# Designing an antibody against an EthD domain-containing protein

Our target was an EthD domain-containing protein from Actinomycetes. The site comprised a helix, the loops near it and a small piece of strand, and the binder was an antibody Fv. All structures and effects on binding were computational estimates, and none was tested by experiment.

Target sequence: MAKGILLVESHPSSPERDAEFNEWYETVHMPEVLALDGFVSARRFRPVRPGEPYVAVYDIEADDVTAAAKGVFAAAKSGGFNMSDSMQFDPPPAMRILELTAEQSAP

Starting design: VH: QVQLVQSGAEVKKPGASVKVSCKASGYTYPNVIYHWVRQAPGQGLEWMGETNVLYGILTYNEKFKGKATMTRDTSTSTAYMELSSLRSEDTAVYYCTIVFPKPVREEYWGQGTLVTVSS VL: DIVMTQTPLSLSVTPGQPASISCRSSQSLLDSYGYNTLEWYLQKPGQSPKLLIYKVSNRYSGVPDRFSGSGSGTDFTLKISRVEAEDVGVYYCFQDNLDSGTFGQGTKLEIK

Here is the predicted structure of the unmutated complex.
Amino acid sequence: MAKGILLVESHPSSPERDAEFNEWYETVHMPEVLALDGFVSARRFRPVRPGEPYVAVYDIEADDVTAAAKGVFAAAKSGGFNMSDSMQFDPPPAMRILELTAEQSAP
Amino acid sequence: QVQLVQSGAEVKKPGASVKVSCKASGYTYPNVIYHWVRQAPGQGLEWMGETNVLYGILTYNEKFKGKATMTRDTSTSTAYMELSSLRSEDTAVYYCTIVFPKPVREEYWGQGTLVTVSS
Amino acid sequence: DIVMTQTPLSLSVTPGQPASISCRSSQSLLDSYGYNTLEWYLQKPGQSPKLLIYKVSNRYSGVPDRFSGSGSGTDFTLKISRVEAEDVGVYYCFQDNLDSGTFGQGTKLEIK
Repeated sequence: MAKGILLVESHPSSPERDAEFNEWYETVHMPEVLALDGFVSARRFRPVRPGEPYVAVYDIEADDVTAAAKGVFAAAKSGGFNMSDSMQFDPPPAMRILELTAEQSAP
Repeated sequence: QVQLVQSGAEVKKPGASVKVSCKASGYTYPNVIYHWVRQAPGQGLEWMGETNVLYGILTYNEKFKGKATMTRDTSTSTAYMELSSLRSEDTAVYYCTIVFPKPVREEYWGQGTLVTVSS
Repeated sequence: DIVMTQTPLSLSVTPGQPASISCRSSQSLLDSYGYNTLEWYLQKPGQSPKLLIYKVSNRYSGVPDRFSGSGSGTDFTLKISRVEAEDVGVYYCFQDNLDSGTFGQGTKLEIK
């Protein structure tokens, strides 16, 4: 069982839709992603600098981290997500799949 | 309603390139998936590739990697398929499709663009 | 690469009689996330293809209920309970996973 993350950077479609975007993301989208096999938890972050994206970090535990992360694309393509046009799609959200290589905790 | 209008028929010589356009209208969501499909005369359908606009992902049929290039212009809602190094075997009708995955699946097909490659 | 094999390749049916088309994939279409990607299309003479069935058994909007899809894993079937003259054309199965899409060879349906 390997560990990794799917890191997603996204923006609201406009400043006026920021509240709608965050409400949808946190109450609809995150739970739907976490229902996929291999997804175990998630954290979401607001940018501190204006104009920077929101970041979602989805923790993955699976034999194949990349295959598990790609389940998001499969689910979206088959209509498994209730997507919102309050999220900017041009440019599309930036996504990175990363494998865990080290982990430490502060004393 | 949603309409897909493709560029007109093309006649090309072997070795040339062609760029087929597919303009979508009648929708406001950028949240779409484009597919390109070709059909040689008297033959079945052949999938060429897709553009997943949701995540900015391009997926090509391995047969067409290095030969086909899919692009899009979001400001005009136009998808493009460019084929290089054309051969007579590339003579076909080229279709674009657009898929809206939610809330209920909607799918639309362009009228097709005939590309004829002859010497 | 997933290969999609349709049988029969040609059908001639008396109006009002049922028709059945099989599609077999070279590997299971049920992905590890529980999604099946199997679709059925009809291309009527001189027209662009049109979606009939998606996700194995869901009828696309406007498709009559005489069309039904079934199957799982590697074996899938499209059934027409009573063939009508408007059903003439070529039927294709299609799979669409993350790595590739593949059409079957097509099944031509004609009225006897």

We numbered each chain sequentially, without an antibody numbering scheme. Binder residues carry VH or VL, and residues without a chain label belong to the target. Each candidate was built from, and compared with, the best design so far, the incumbent.

## 1. VH I33L/VL D96S

Variant VH I33L/VL D96S behaved as an improved binder in the prediction and became the incumbent. In CDR-H1, VH Leu33 lay against Lys77, as isoleucine had. In CDR-L3, VL Ser96 gave up the aspartate's salt bridge to that lysine, while VH Tyr29 gained a hydrogen bond to the Met83 backbone. The salt bridge was apparently expendable, though neither substitution was tested alone.

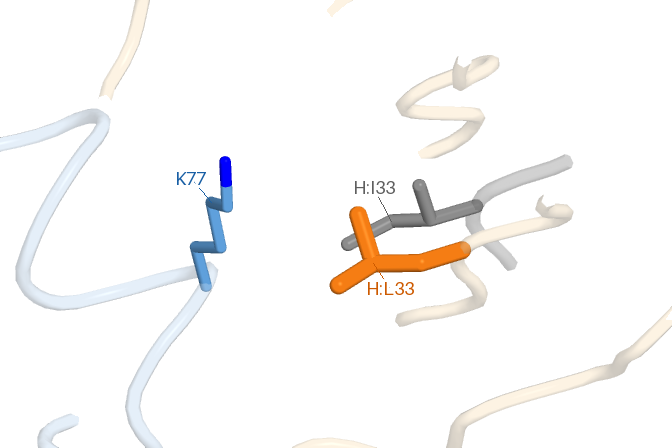
VH I33L beside Lys77, with the old side chain gray, the new one orange and the target blue. Each close-up shows one of several predicted models, with close polar atoms joined by dashes; only those that persist from model to model count as bonds in the text.

## 2. VH L33Q/N52F/P101A/P103Q

The VH L33Q/N52F/P101A/P103Q variant showed improved predicted binding and was carried forward. VH Asn52, in CDR-H2, had made no steady contact, but phenylalanine reached Phe73 and Lys77. VH Gln33 stayed on Lys77. In CDR-H3, VH Ala101 kept Lys77 but lost Ala76 and a backbone hydrogen bond to Gly79, and VH Gln103 left Asn82. The new aromatic packing was a plausible, unproven source of the gain.

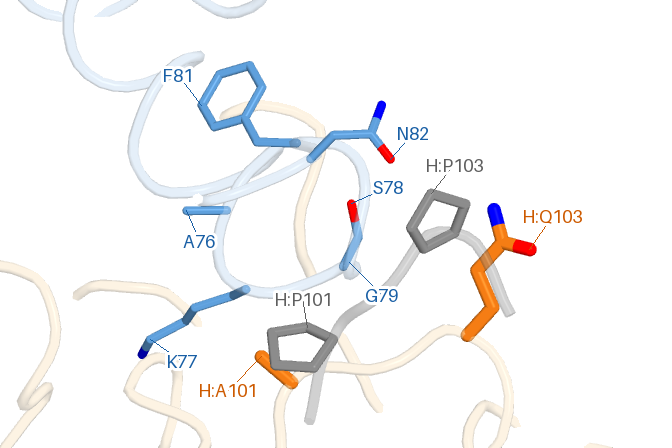
VH P101A/P103Q with the target stretch from Ala76 to Asn82.

## 3. VH I57L/A101M/VL Y33F/L98V

Basically, VH I57L/A101M/VL Y33F/L98V pushed predicted binding sharply downward. VH Leu57 retained Phe73, and VL Phe33 shifted from Ala67 and Lys70 toward Gly71 and Ala74. VH Met101 moved from Lys77 to Ser78 and Gly79, while the shorter VL Val98 and the unchanged VL Tyr35 also lost Lys77. Thinner packing around that lysine may have contributed.

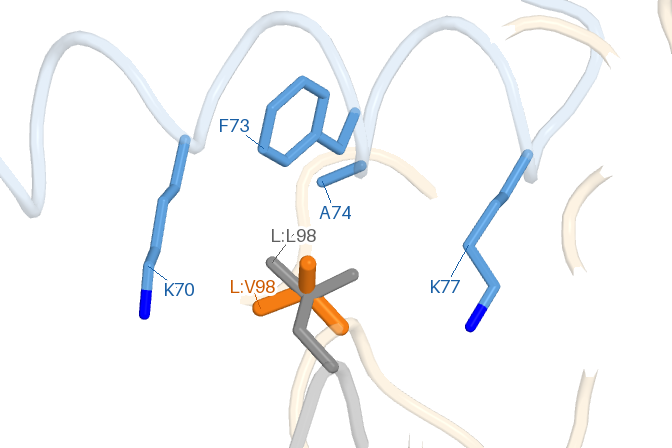
VL L98V with Lys70, Phe73, Ala74 and Lys77.

## 4. VH L54I

Variant VH L54I was modeled as an improved binder and took over as incumbent. Both isomers rested on Met83 and Phe89, and VL Leu98 picked up Ala74. Isoleucine branches closer to the backbone and perhaps fitted this hydrophobic patch better, although its unchanged partners offered no explanation.

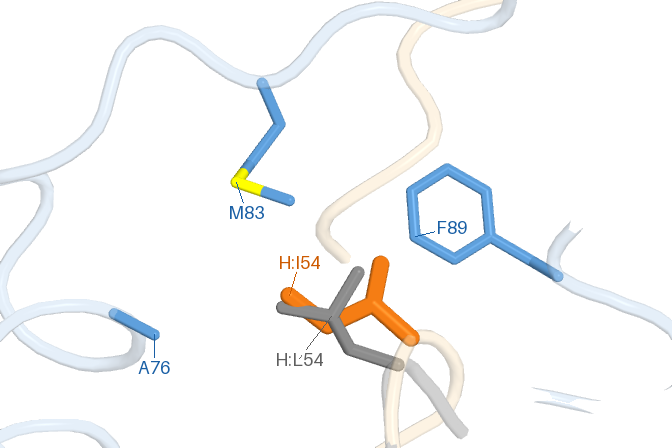
VH L54I with Ala76, Met83 and Phe89.

## 5. VH I54L/A101P

The VH I54L/A101P variant showed greatly reduced computed binding. VH Leu54 still met Met83 and Phe89, and VH Pro101 still met Lys77, but VH Gln103 lost Gly79. Proline may have constrained CDR-H3, on top of undoing the previous gain. The contacts alone did not account for so large a drop.

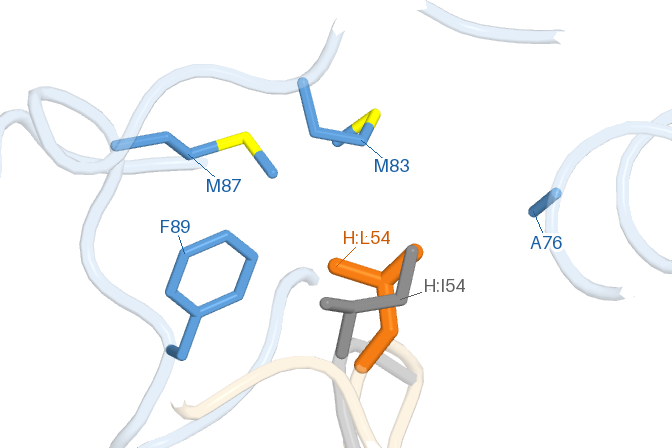
VH I54L with Ala76, Met83, Met87 and Phe89.

## 6. VH I54P/Y55F/VL K55R/L98P

VH I54P/Y55F/VL K55R/L98P drove predicted binding far downward, and the pose shifted. VH Pro54 left Met83 and Phe89, VH Phe55 lost Ala76, and VL Pro98 kept Ala74 but lost Phe73 and Lys77. VL Arg55 gained a hydrogen bond to the Ser78 backbone, which seemingly could not repay so much lost packing.

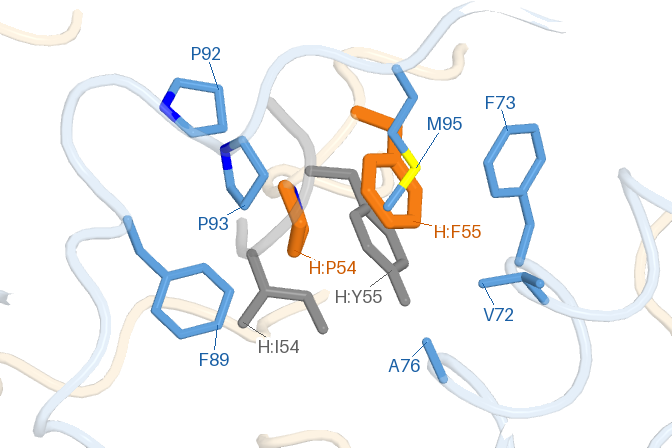
VH I54P/Y55F with target residues including Phe73, Phe89, Pro92 and Met95.

## 7. VH I54R/VL Y35V

Variant VH I54R/VL Y35V behaved as a severely compromised binder in the model. VH Arg54 still reached Met83 and Phe89, but brought a charge to a hydrophobic patch. In CDR-L1, VL Tyr35 had covered Ala74, Lys77 and Ser78, whereas valine only grazed the helix. VH Asn31 also lost its hydrogen bond to the Ala76 backbone. Either substitution could have been responsible.

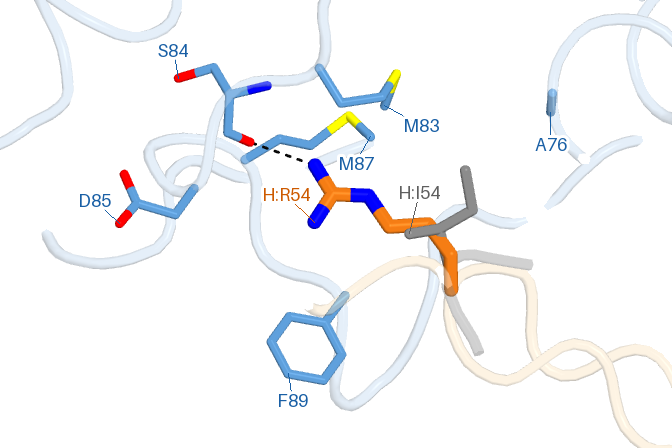
VH I54R with target residues including Met83, Asp85 and Phe89.

## 8. VL Y35F

The VL Y35F variant showed essentially unchanged predicted binding, so the incumbent stayed. The ring kept Ala74 and exchanged Lys77 and Ser78 for Ala67 and Lys70. The hydroxyl thus appeared dispensable, perhaps because the ring could find comparable packing along the helix.

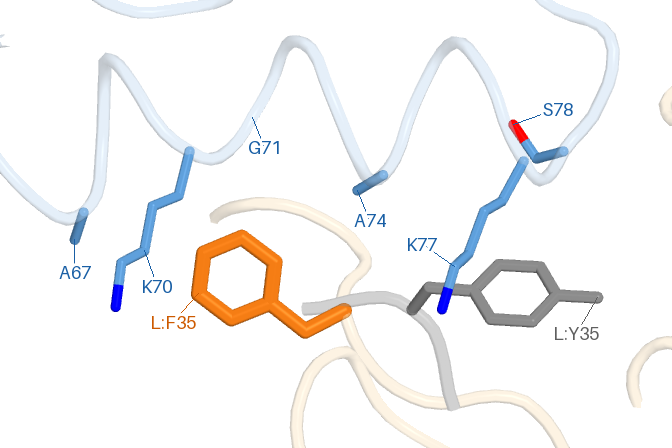
VL Y35F with helix residues from Ala67 to Ser78.

## 9. VH N31T/I54N/Y55R/VL L98G

VH N31T/I54N/Y55R/VL L98G sent predicted binding steeply downward, and no reliable pose emerged. The original residues had supplied the hydrogen bond to Ala76 and packing on Phe73, Met83, Phe89 and Met95. Swapping three hydrophobic side chains for a polar one, a charged one and glycine probably removed too much at once.

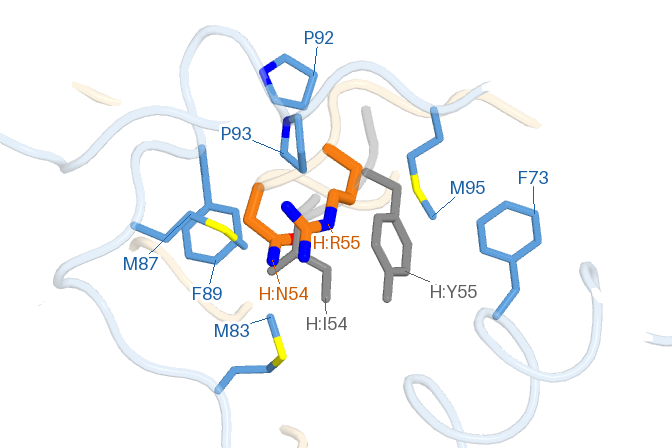
VH I54N/Y55R laid onto the incumbent's pose, with target residues including Phe73, Met83, Phe89 and Met95.

## 10. VH I54M/VL K55L

Variant VH I54M/VL K55L was predicted to be a much poorer binder. VH Met54 kept Met83 and Phe89, and VL Leu55 only brushed Ser78, as lysine had. Elsewhere, two hydrogen bonds to Lys77 appeared, but VH Asn31 lost its bond to Ala76 and VL Tyr35 left Lys77. Flexible methionine may have supported the neighboring loops less well, though its effect was not isolated.

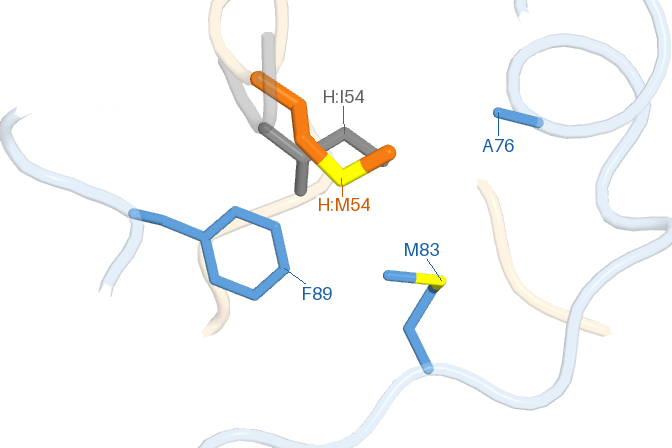
VH I54M with Ala76, Met83 and Phe89.

## 11. VH F52W

The VH F52W variant showed sharply reduced binding in the calculation. Tryptophan touched the same Phe73, Ala76 and Lys77 as phenylalanine, but VL Leu98 lost Ala74 and Lys77. The larger ring may have nudged the helix away from VL.

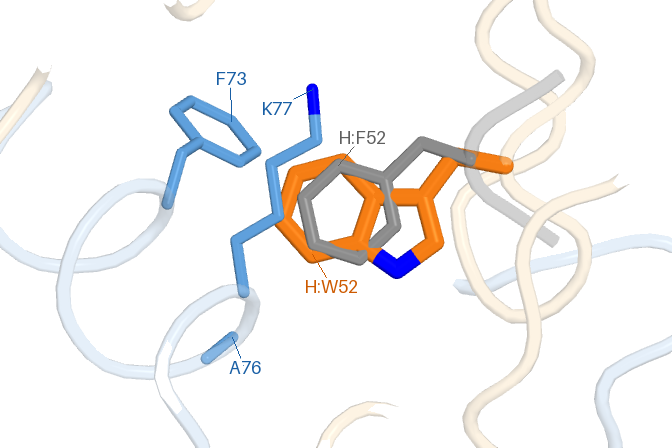
VH F52W with Phe73, Ala76 and Lys77.

## 12. VH Q33L

VH Q33L pushed predicted binding upward, giving us a new incumbent. Both residues lay against Lys77, and no other contact changed. Lysine has a long hydrocarbon stem, which leucine probably suited better than a polar amide did. This also suggested that candidate 2 had advanced despite its glutamine here.

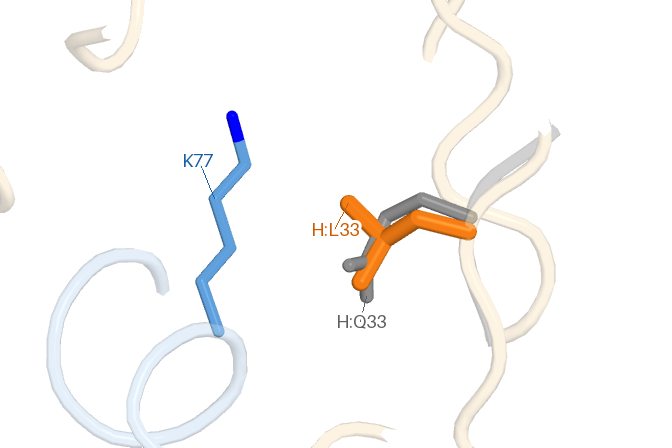
VH Q33L beside Lys77.

## 13. VH F52D/VL N97Q

Variant VH F52D/VL N97Q came out as a badly compromised binder in the prediction, with no dependable pose. VL Asn97 had scarcely touched Lys77, whereas VH Phe52 had covered Phe73, Ala76 and Lys77. Replacing that ring with a small carboxylate was the likelier cause, even with a lysine nearby.

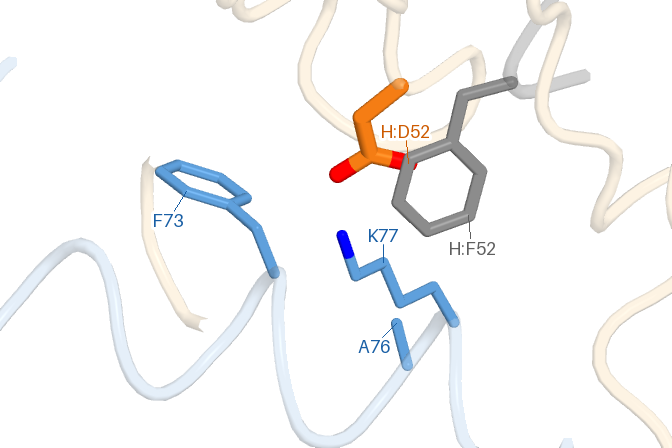
VH F52D with Phe73, Ala76 and Lys77.

## 14. VH F52E/VL Y33R/Y35W/L98M

The VH F52E/VL Y33R/Y35W/L98M variant showed far weaker modeled binding. VH Glu52 kept only Ala76, VL Trp35 kept only Ala74, and VL Arg33 lost Asp37 and Ala67. VL Met98 gained a backbone hydrogen bond to Lys77 but left Phe73, as did VH Tyr55. Uncovering Phe73 was probably costly, although four substitutions shared the result.

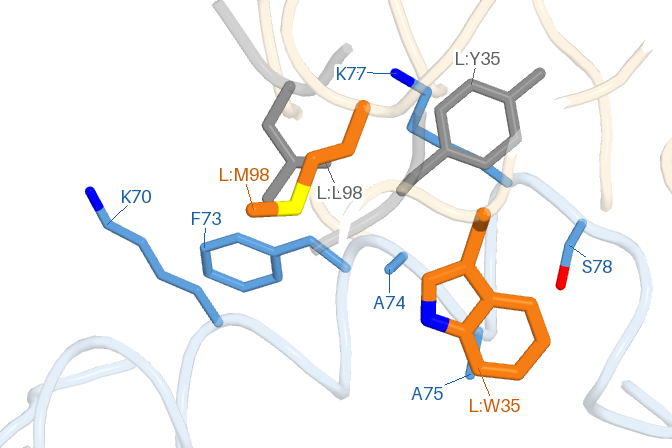
VL Y35W/L98M with helix residues including Phe73, Ala74 and Lys77.

## 15. VH A101R

Basically, VH A101R moved predicted binding downward. Arginine kept alanine's contact with Lys77 and added a hydrogen bond to its backbone, but VL Leu98 lost its hold on that lysine. Bulk and a second positive charge may have outweighed the new bond.

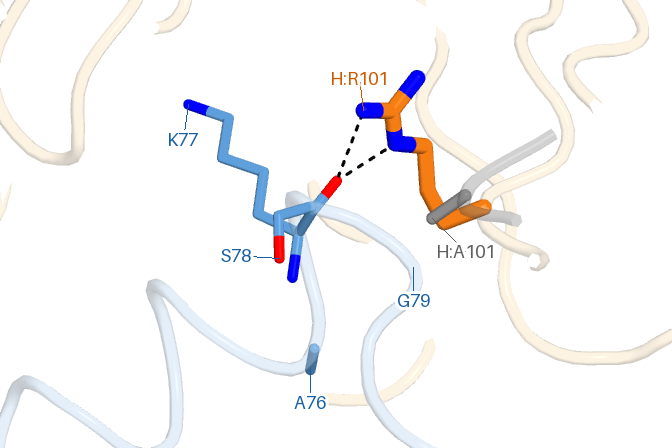
VH A101R with Ala76, Lys77, Ser78 and Gly79.

## 16. VH N31Y

Variant VH N31Y was computed to be a far weaker binder. Tyrosine rested on Ala76, Met83 and Phe89, but gave up asparagine's hydrogen bond to the Ala76 backbone. VH Pro30 lost Met83 and Asp85, and VH Phe52 lost Phe73. The extra bulk apparently did not replace a well-placed polar bond.

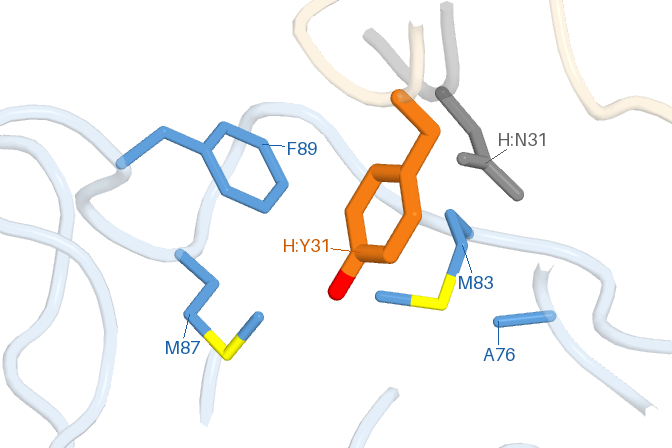
VH N31Y with Ala76, Met83, Met87 and Phe89.

## 17. VH N31A

The VH N31A variant showed greatly reduced predicted binding. Alanine kept Met83 but could not make the hydrogen bond to Ala76, and VH Phe52 again lost Phe73. Since a large and a small replacement shared these losses, the asparagine's bond probably helped hold the helix against CDR-H2.

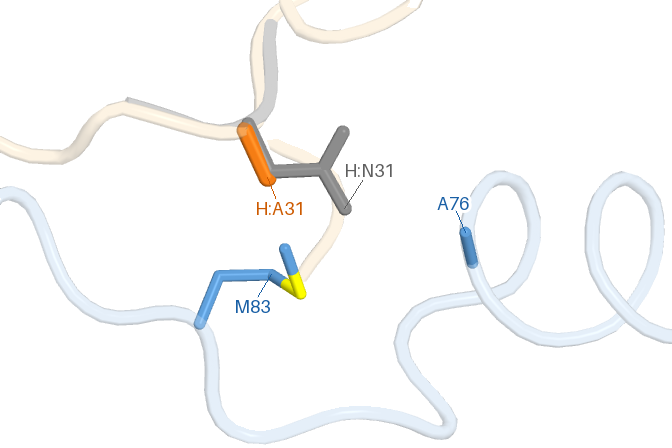
VH N31A with Ala76 and Met83.

## What this target wants from a binder

The best design was candidate 12, which carried VH I33L/N52F/L54I/P101A/P103Q/VL D96S. It was predicted to bind far better than the starting design, with a confidently modeled interface.

Final design: VH: QVQLVQSGAEVKKPGASVKVSCKASGYTYPNVLYHWVRQAPGQGLEWMGETFVIYGILTYNEKFKGKATMTRDTSTSTAYMELSSLRSEDTAVYYCTIVFAKQVREEYWGQGTLVTVSS VL: DIVMTQTPLSLSVTPGQPASISCRSSQSLLDSYGYNTLEWYLQKPGQSPKLLIYKVSNRYSGVPDRFSGSGSGTDFTLKISRVEAEDVGVYYCFQSNLDSGTFGQGTKLEIK

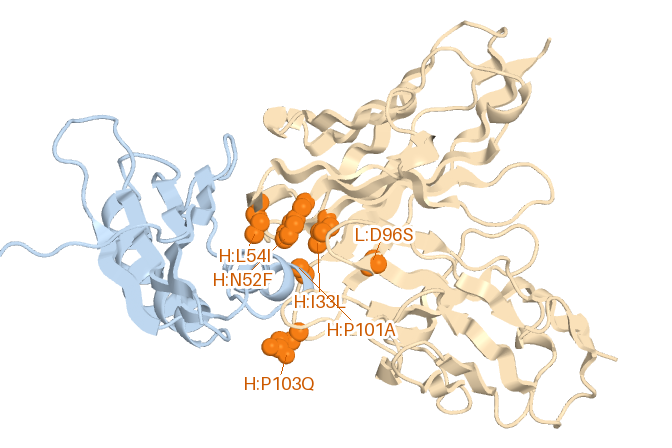
The final complex, with the target pale blue, the binder pale orange and side chains that differ from the start as orange spheres.

The predictions favored hydrophobic cover for Phe73 and the stem of Lys77. VH Phe52 and VL Leu98 touched both, VH Tyr55 and VH Ile57 added to the cover on Phe73, and VH Leu33 and the small VH Ala101 flanked Lys77, which kept a salt bridge to VH Glu50. They also favored VH Ile54 on Met83 and Phe89, and VH Asn31 bonded to the Ala76 backbone. VL Tyr35 on the helix could equally be phenylalanine.

The single substitutions argued against tryptophan at VH 52, arginine at VH 101 and any loss of the amide at VH 31. Less directly, the combined ones argued against acids at VH 52, polar residues or proline at VH 54, and shortening VL Leu98. Overall, the predictions favored side chains that fitted closely and left their neighbors' contacts intact.